# Antibody substitutions against an AraC-type domain from Bacteroidota

The surface covered by this antibody Fv consisted of β-strands and glycine-rich loops, with exposed hydrophobic side chains lying among charged ones. It belonged to an AraC-type arabinose-binding/dimerisation domain-containing protein from Bacteroidota.

Target: MKLHQKLSYISLGRGGYVIYHDDQGEIKFDYEFGGGDCVAIIFVPEPNHWHKQTGRNESERLQILTFVAQQAIRDKAPGCRYEISDKFIELVNSH

Starting design: VH: EVQLVESGGGLVQPGRSLRLSCAASGFTISSFDMHWVRQVPGKGLEWVSGILHHTNEIGYVKSVKGRFTISRDNAKNSLYLQMNSLRAEDTALYYCVKQGFFYRPSRNSSSWGQGTLVTVSS VL: DIQMTQSPSTLSASVGDRVTITCRASQSYMGYVAWYQQKPGKAPKFLIYKADFKYRGTPSRFSGSGDGTEFSLTISSLQPDDFATYYCLEYFNPPKTFGQGTKVEIK

The two are predicted to dock like this:
């Protein structure tokens, strides 16, 4: 379990950055607002580029992205579900 | 299915006004960024104005700022462009555009109308 | 405001050729660049978003690349259906800016 995990946000209109923080530093992810039932997309490094782009162990990728998705829902999109893939976190309306 | 139908174009004299309308169906316009884009026949595309759905921020290209006003009527699911003080340089085909940006066409596809022609001439 | 400078303005090529079209943005917005295809009398058609993501249905021969202020669209093996005008667009925030277009013509 990582101590002091949190998110901060920079809004630049249609999108911006979601910044993940923990004891090892920061990872900045681009995001855009979606449309229709897609509330937002967070762009993430693919597994094979994760270490090069973030400096973090590849084994941490899913753990970190799961925190990012869940916390972003709590902060900005309550009631949504999320989907994590090789390139995206999607926040989607449940119904 | 998603449709955008523009209307309100025509021939007008310089200095006059036109109001363009865009009737949207198959999606809720307040859930997407909406834009007007124009094209002089045989020339390139120029973004004119847009409304961002998440903040309701409105933008204009410099050449129309102060003369054109974009608006949206959510009850009628329609987008408008009020064009005042028209100039010859405003002559173009005007497209209504729903902005989409990823792989699920039914949810996030980009859509363009067929356009409405505005001709500003003496 | 961001300006997009697209080159070349016209490109003559044969079926089977590899072609590359470039755009330079006056400022970097983290690769929020899209590519459109337009044929005469038709509305533009979406191909690539966020510099290198293919829109669904975009043929595999199309690819986007770039970061910072320089972006490109590559067609790996030109097909007859690909003779068209191509536009780049910075789409992050208003005001949005199209490149002036690149007409790809048969040699």

All structures and binding outcomes here were computed, and no affinity measurement backs them. Numbering is sequential along each chain. A script chose the substitutions, and each variant was built on and compared with the best design so far, called the working design.

At the start, the heavy chain covered the target's G34 to C38 loop, with salt bridges from heavy D33 to target R14 and from heavy R107 to target D37 and E90. The light chain lay over the target's L12 to Y17 and D30 to E32 stretches and its aromatic pair F43 and F88.

## The hydrophobic strands and neighbouring loops

Light F53Y, in CDR-L2, left predicted binding about the same and was not kept. The phenylalanine had rested against target F43, K87 and F88. Tyrosine held on to both aromatic neighbours but lost K87, and its hydroxyl found no steady partner. Elsewhere, heavy R107 lost its packing against target D37.

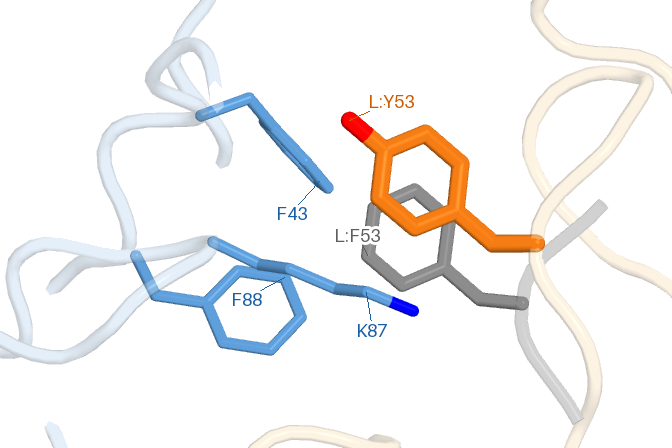
Light F53Y beside target F43, K87 and F88, with the old side chain gray, the new one orange and target residues blue. In every panel, a dashed line is a polar contact in that particular model; the text follows the consensus of the predictions, so the two can differ.

Heavy F102G + light D52S was predicted to bind better and became the working design. In CDR-H3, heavy F102 had leaned on target C38 and I41, whereas glycine only grazed I41. Light position 52, in CDR-L2, made no consistent contact before or after. Removing the ring may have let CDR-H3 settle differently, or removing a negative charge may have suited a fairly acidic surface. Neither substitution was tested alone.

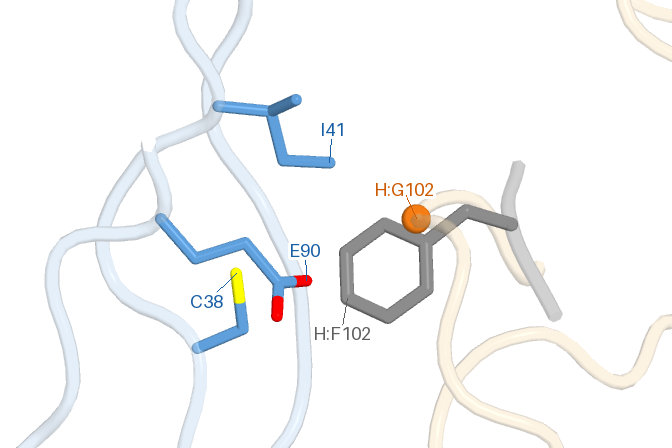
Heavy F102G with target C38, I41 and E90.

Heavy H54I + F101D came out level by the score and was set aside. Isoleucine preserved the histidine's CDR-H2 contact with target F33. In CDR-H3, the phenylalanine had lain against target R14, while aspartate sat against target I41. Either both positions were tolerant or opposing effects cancelled.

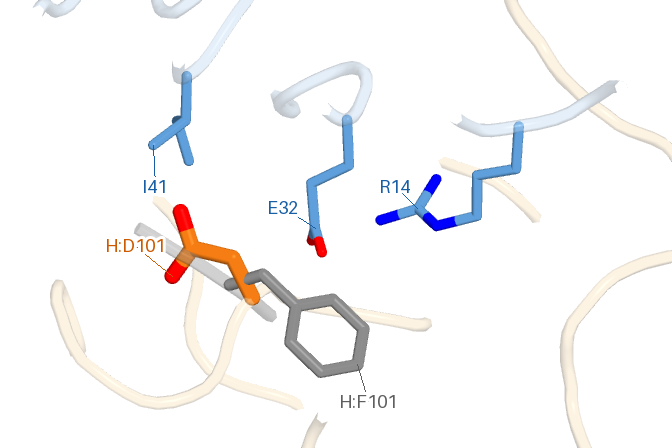
Heavy F101D near target R14, E32 and I41.

## The acidic patch and the turn around target R14

Heavy H54S + R107M made no appreciable difference to predicted binding, so the working design stayed. Serine still met target F33. Heavy R107, in CDR-H3, had formed salt bridges with target D37 and E90 and touched C38 and V92, though it also sat near the positive target R81. Methionine contacted target G35 instead. Heavy R104 lost its salt bridge to target E90, while heavy L52 gained contact with target R14. The contacts do not readily explain why losing those charge pairs cost so little.

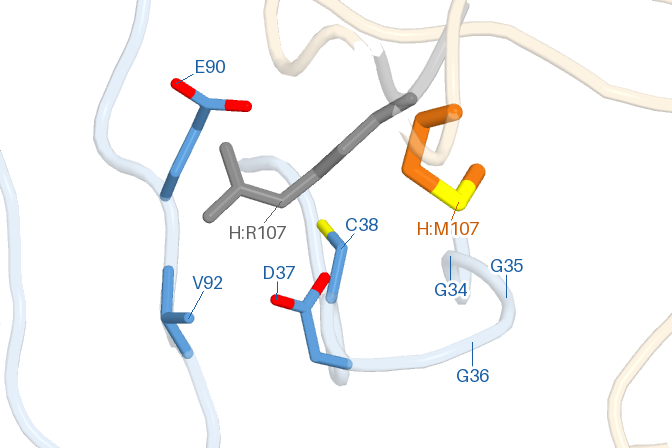
Heavy R107M with the target's G34 to C38 loop, E90 and V92.

Heavy R107F alone produced a large predicted loss and was rejected. The variant could not be placed reliably on the target, so its new contacts were unknown. Phenylalanine cannot replace the salt bridges to target D37 and E90, but the methionine variant had lacked them too. A rigid, bulky ring therefore seems a likelier problem than lost charge alone.

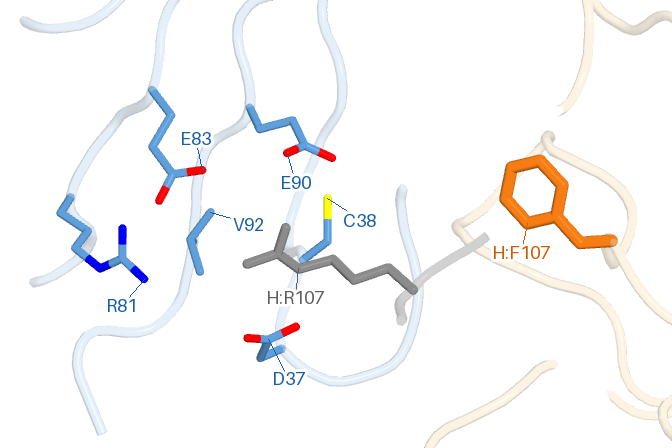
Heavy R107F laid onto the earlier design's pose, among target D37, C38, R81, E83, E90 and V92.

Heavy H54K + light F92Y was inferior by the score and was dropped. Heavy H54 had contacted target F33, and light F92, in CDR-L3, had covered target L12 and G15. No dependable binding geometry emerged for the variant. A charge beside target F33 or an added hydroxyl beside target L12 could have been unfavorable, but the two effects could not be separated.

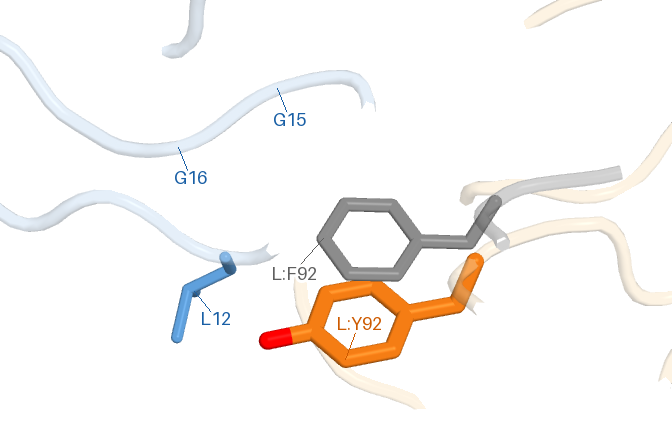
Light F92Y next to target L12, G15 and G16.

## The light-chain framework edge

With light Y49E, predicted binding hardly moved, and the substitution was not adopted. This framework tyrosine had only brushed target F43 and F88. Glutamate brought a negative charge close to target E32, while heavy Y103 gained a hydrogen bond to that same residue and a contact with target F43. Those additions may have offset the repulsion.

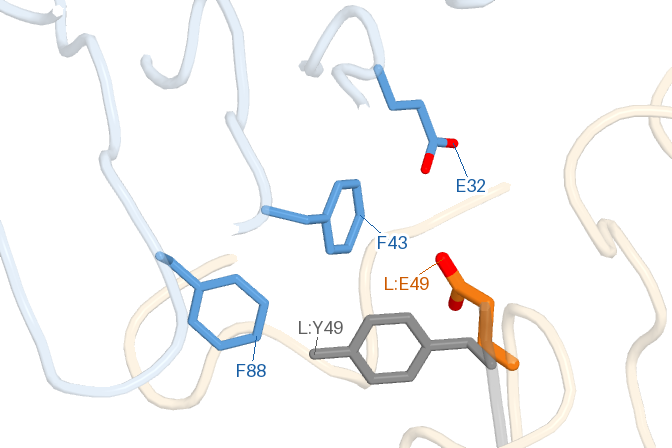
Light Y49E with target E32, F43 and F88.

Light Y49T tied with the working design by the score and was also left behind. Threonine gave up the tyrosine's faint contacts and made no lasting ones. Heavy F101 picked up target C38, and light K50 lost its packing against target D30. Together, the two variants suggested that light position 49 contributed little.

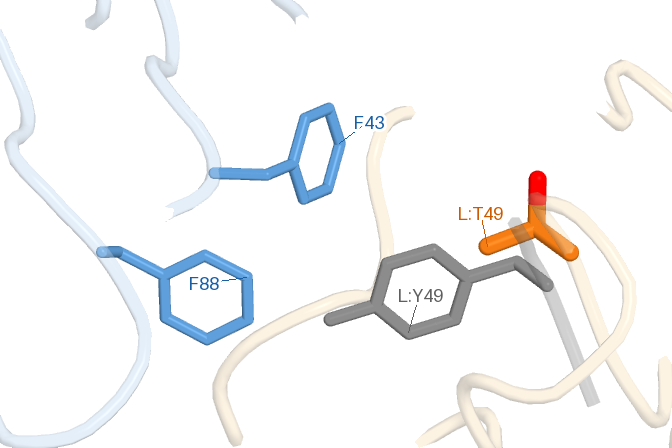
Light Y49T beside target F43 and F88.

## The glycine loop and the CDR3 contacts

Heavy F32L, in CDR-H1, was predicted to bind worse and was discarded. The phenylalanine had lain across target G35 and G36, and the leucine variant gave no trustworthy complex. Glycines leave the backbone exposed, and a flat ring plausibly covers such a surface better than a branched side chain does.

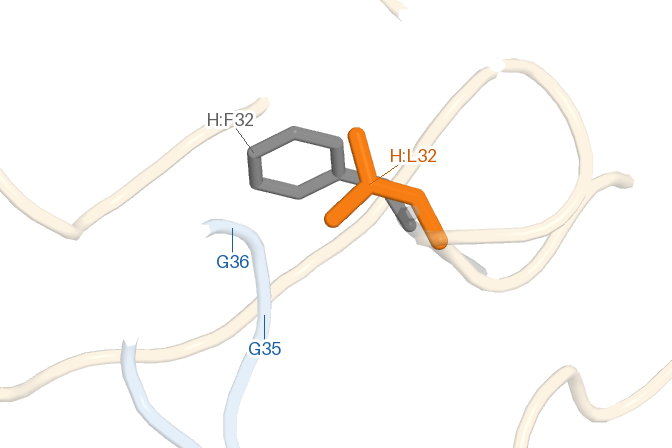
Heavy F32L at target G35 and G36.

Heavy R107F + light N93H was far inferior by the score and went no further. The arginine had paired with target D37 and E90, and light N93, in CDR-L3, had hydrogen-bonded to the backbone of target L12 and R14. The variant's placement was too uncertain to interpret. Since heavy R107F had caused a large predicted loss alone, this said little about the histidine.

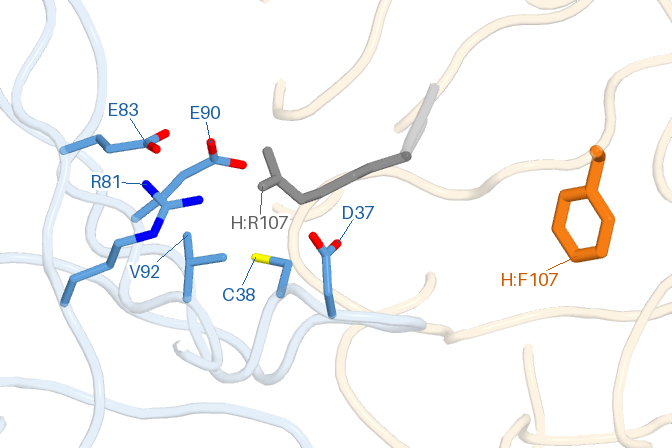
Heavy R107F overlaid on the earlier design's pose, with target D37, C38, R81, E83, E90 and V92.

Heavy Y103W + light F92Y gave a predicted loss and was not retained. Heavy Y103, in CDR-H3, had rested against target F88 and E90 and hydrogen-bonded to E90, while light F92 had met target L12 and G15. Again the model settled on no reliable arrangement. Tryptophan may have been too large, although light F92Y had now appeared in two inferior variants and was also suspect.

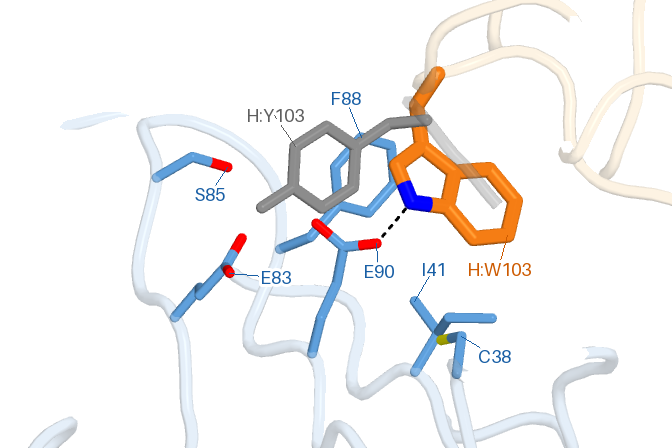
Heavy Y103W among target C38, I41, E83, S85, F88 and E90.

Light F92L brought a large predicted gain and was carried forward. Where phenylalanine had contacted target L12 and G15, leucine lay against target R14. Heavy L52 also reached R14, and light Y91 gained a hydrogen bond to target E32. This gain belonged to a single substitution. A smaller hydrophobic side chain probably let CDR-L3 fit the turn more closely, which would also agree with the poor showing of both variants carrying tyrosine there.

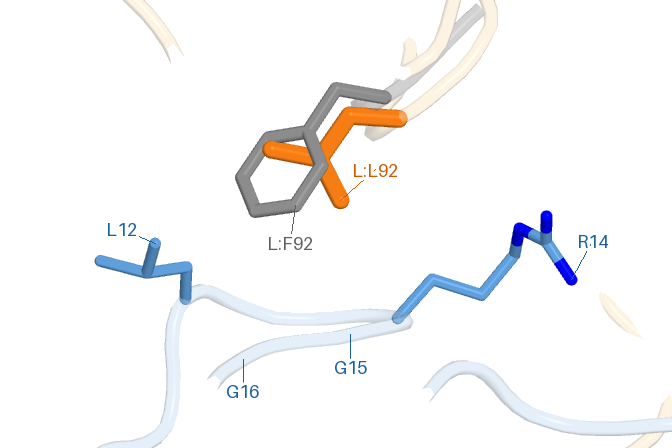
Light F92L with target L12, R14, G15 and G16.

## Light-chain loops and the acidic patch

Light F53Y + K96Y was superior by the score and became the working design. Light Y53 again kept target F43 and F88 and lost K87. In CDR-L3, light K96 had made no stable contact, and its replacement only skimmed target R14. Light L92 gained contacts with target L12 and G15 and a backbone-to-backbone hydrogen bond with R14. In exchange, light N93 lost both its hydrogen bonds to the target backbone, and heavy L52 left target R14.

Light F53Y had been neutral earlier, so it is tempting to credit removal of a positive charge near target R14. That earlier test had a different background, however, and light K96Y was never isolated.

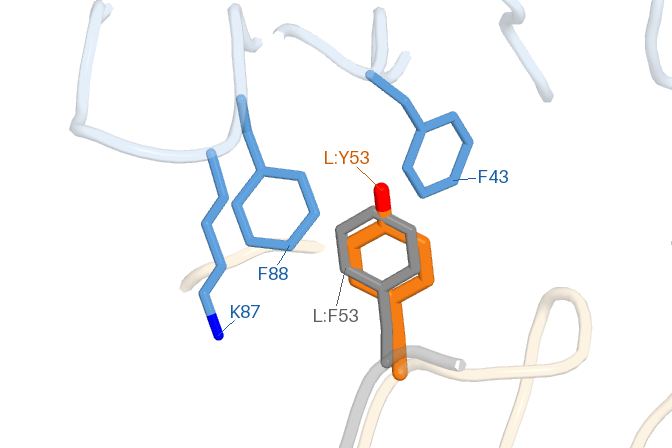
Light F53Y against target F43, K87 and F88.

Heavy R107Y + light Y96A was predicted to bind worse, leaving the working design unchanged. Tyrosine at heavy 107 touched target D37, C38 and V92 but lacked the arginine's salt bridges to D37, E83 and E90. Alanine lost the faint contact with target R14. New links from heavy L52 to target R14 and from light N93 to the backbone of target G13 apparently did not compensate. The result fitted a ring being unsuitable at heavy 107, though the alanine may have contributed.

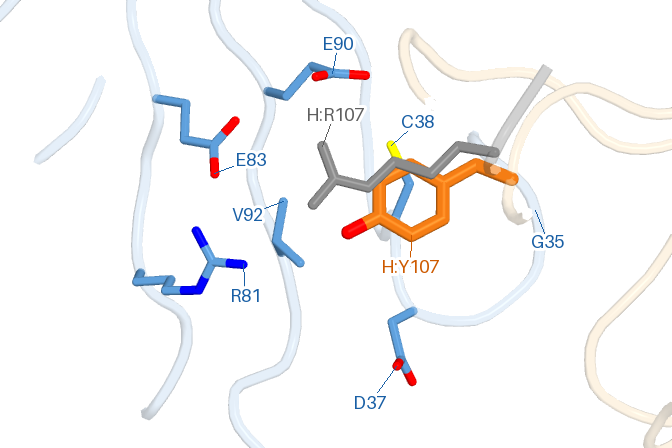
Heavy R107Y with target G35, D37, C38, R81, E83, E90 and V92.

## CDR-L1 and the strands beneath it

Light M30F + N93V yielded neither a predicted gain nor a loss and was not kept. In CDR-L1, phenylalanine retained the methionine's contacts with target L12 and Y17 but lost G16. Valine remained marginal near target L12 and G13, much as the asparagine had been. Heavy T55 gained contact with target F33, and heavy R107 with target G35. One hydrophobic side chain seemed able to stand in for another at light 30.

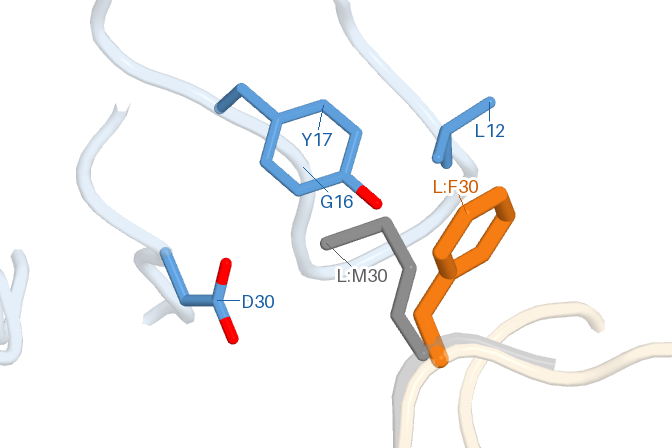
Light M30F beside target L12, G16, Y17 and D30.

Light Y32R + N93G was predicted to bind far worse and was rejected. The CDR-L1 tyrosine had lain against target G15 and E32 while hydrogen-bonding to the backbone of G16 and Y31. Arginine kept those bonds and even added a salt bridge to target D30, but lost the ring's packing. Glycine at light 93 only grazed target G13. Light L92 lost target G15, while heavy R107 gained target G35. Aromatic coverage may have mattered more than an extra charge pair, although the glycine could also have loosened CDR-L3.

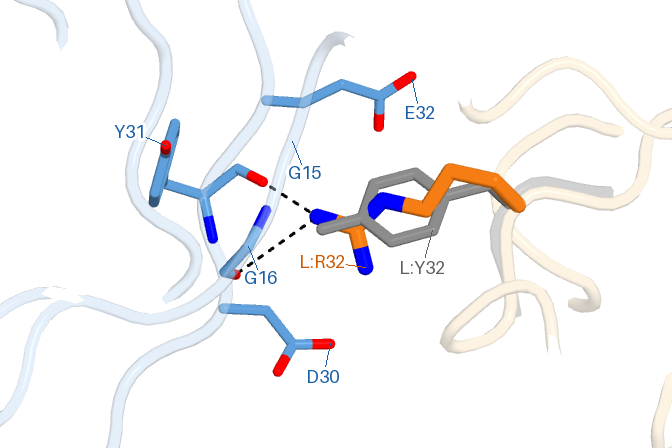
Light Y32R with target G15, G16, D30, Y31 and E32.

## The interface as a whole

The best design overall carried heavy F102G + light D52S + F53Y + F92L + K96Y. It was predicted to bind far better than the start, with moderate confidence in the modelled interface.

Final design: VH: EVQLVESGGGLVQPGRSLRLSCAASGFTISSFDMHWVRQVPGKGLEWVSGILHHTNEIGYVKSVKGRFTISRDNAKNSLYLQMNSLRAEDTALYYCVKQGFGYRPSRNSSSWGQGTLVTVSS VL: DIQMTQSPSTLSASVGDRVTITCRASQSYMGYVAWYQQKPGKAPKFLIYKASYKYRGTPSRFSGSGDGTEFSLTISSLQPDDFATYYCLEYLNPPYTFGQGTKVEIK

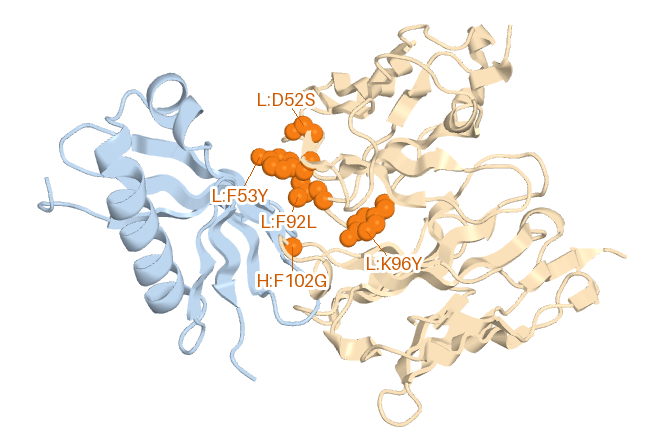
The whole final complex, with the target pale blue, the binder pale orange and side chains that differ from the start as orange spheres.

The predictions favored aromatic rings over the target's exposed glycines: phenylalanine at heavy 32 on target G35 and G36 and, less certainly, tyrosine at light 32 by target G15. At the acidic patch of target D37, E83 and E90, they favored a long, flexible side chain at heavy 107, with arginine supplying salt bridges and methionine tolerated in one pairing. Target F43 and F88 accepted either phenylalanine or tyrosine at light 53.

The clearest predicted gain came from leucine in place of phenylalanine at light 92, beside target L12, R14 and G15. Glycine at heavy 102, serine at light 52 and tyrosine at light 96 were favored only as members of pairs, and changes at light 49 offered little. On these predictions, a designer should avoid rings at heavy 107 and light 92, keep the ring at heavy 32, and be wary of trading close aromatic packing for an extra salt bridge.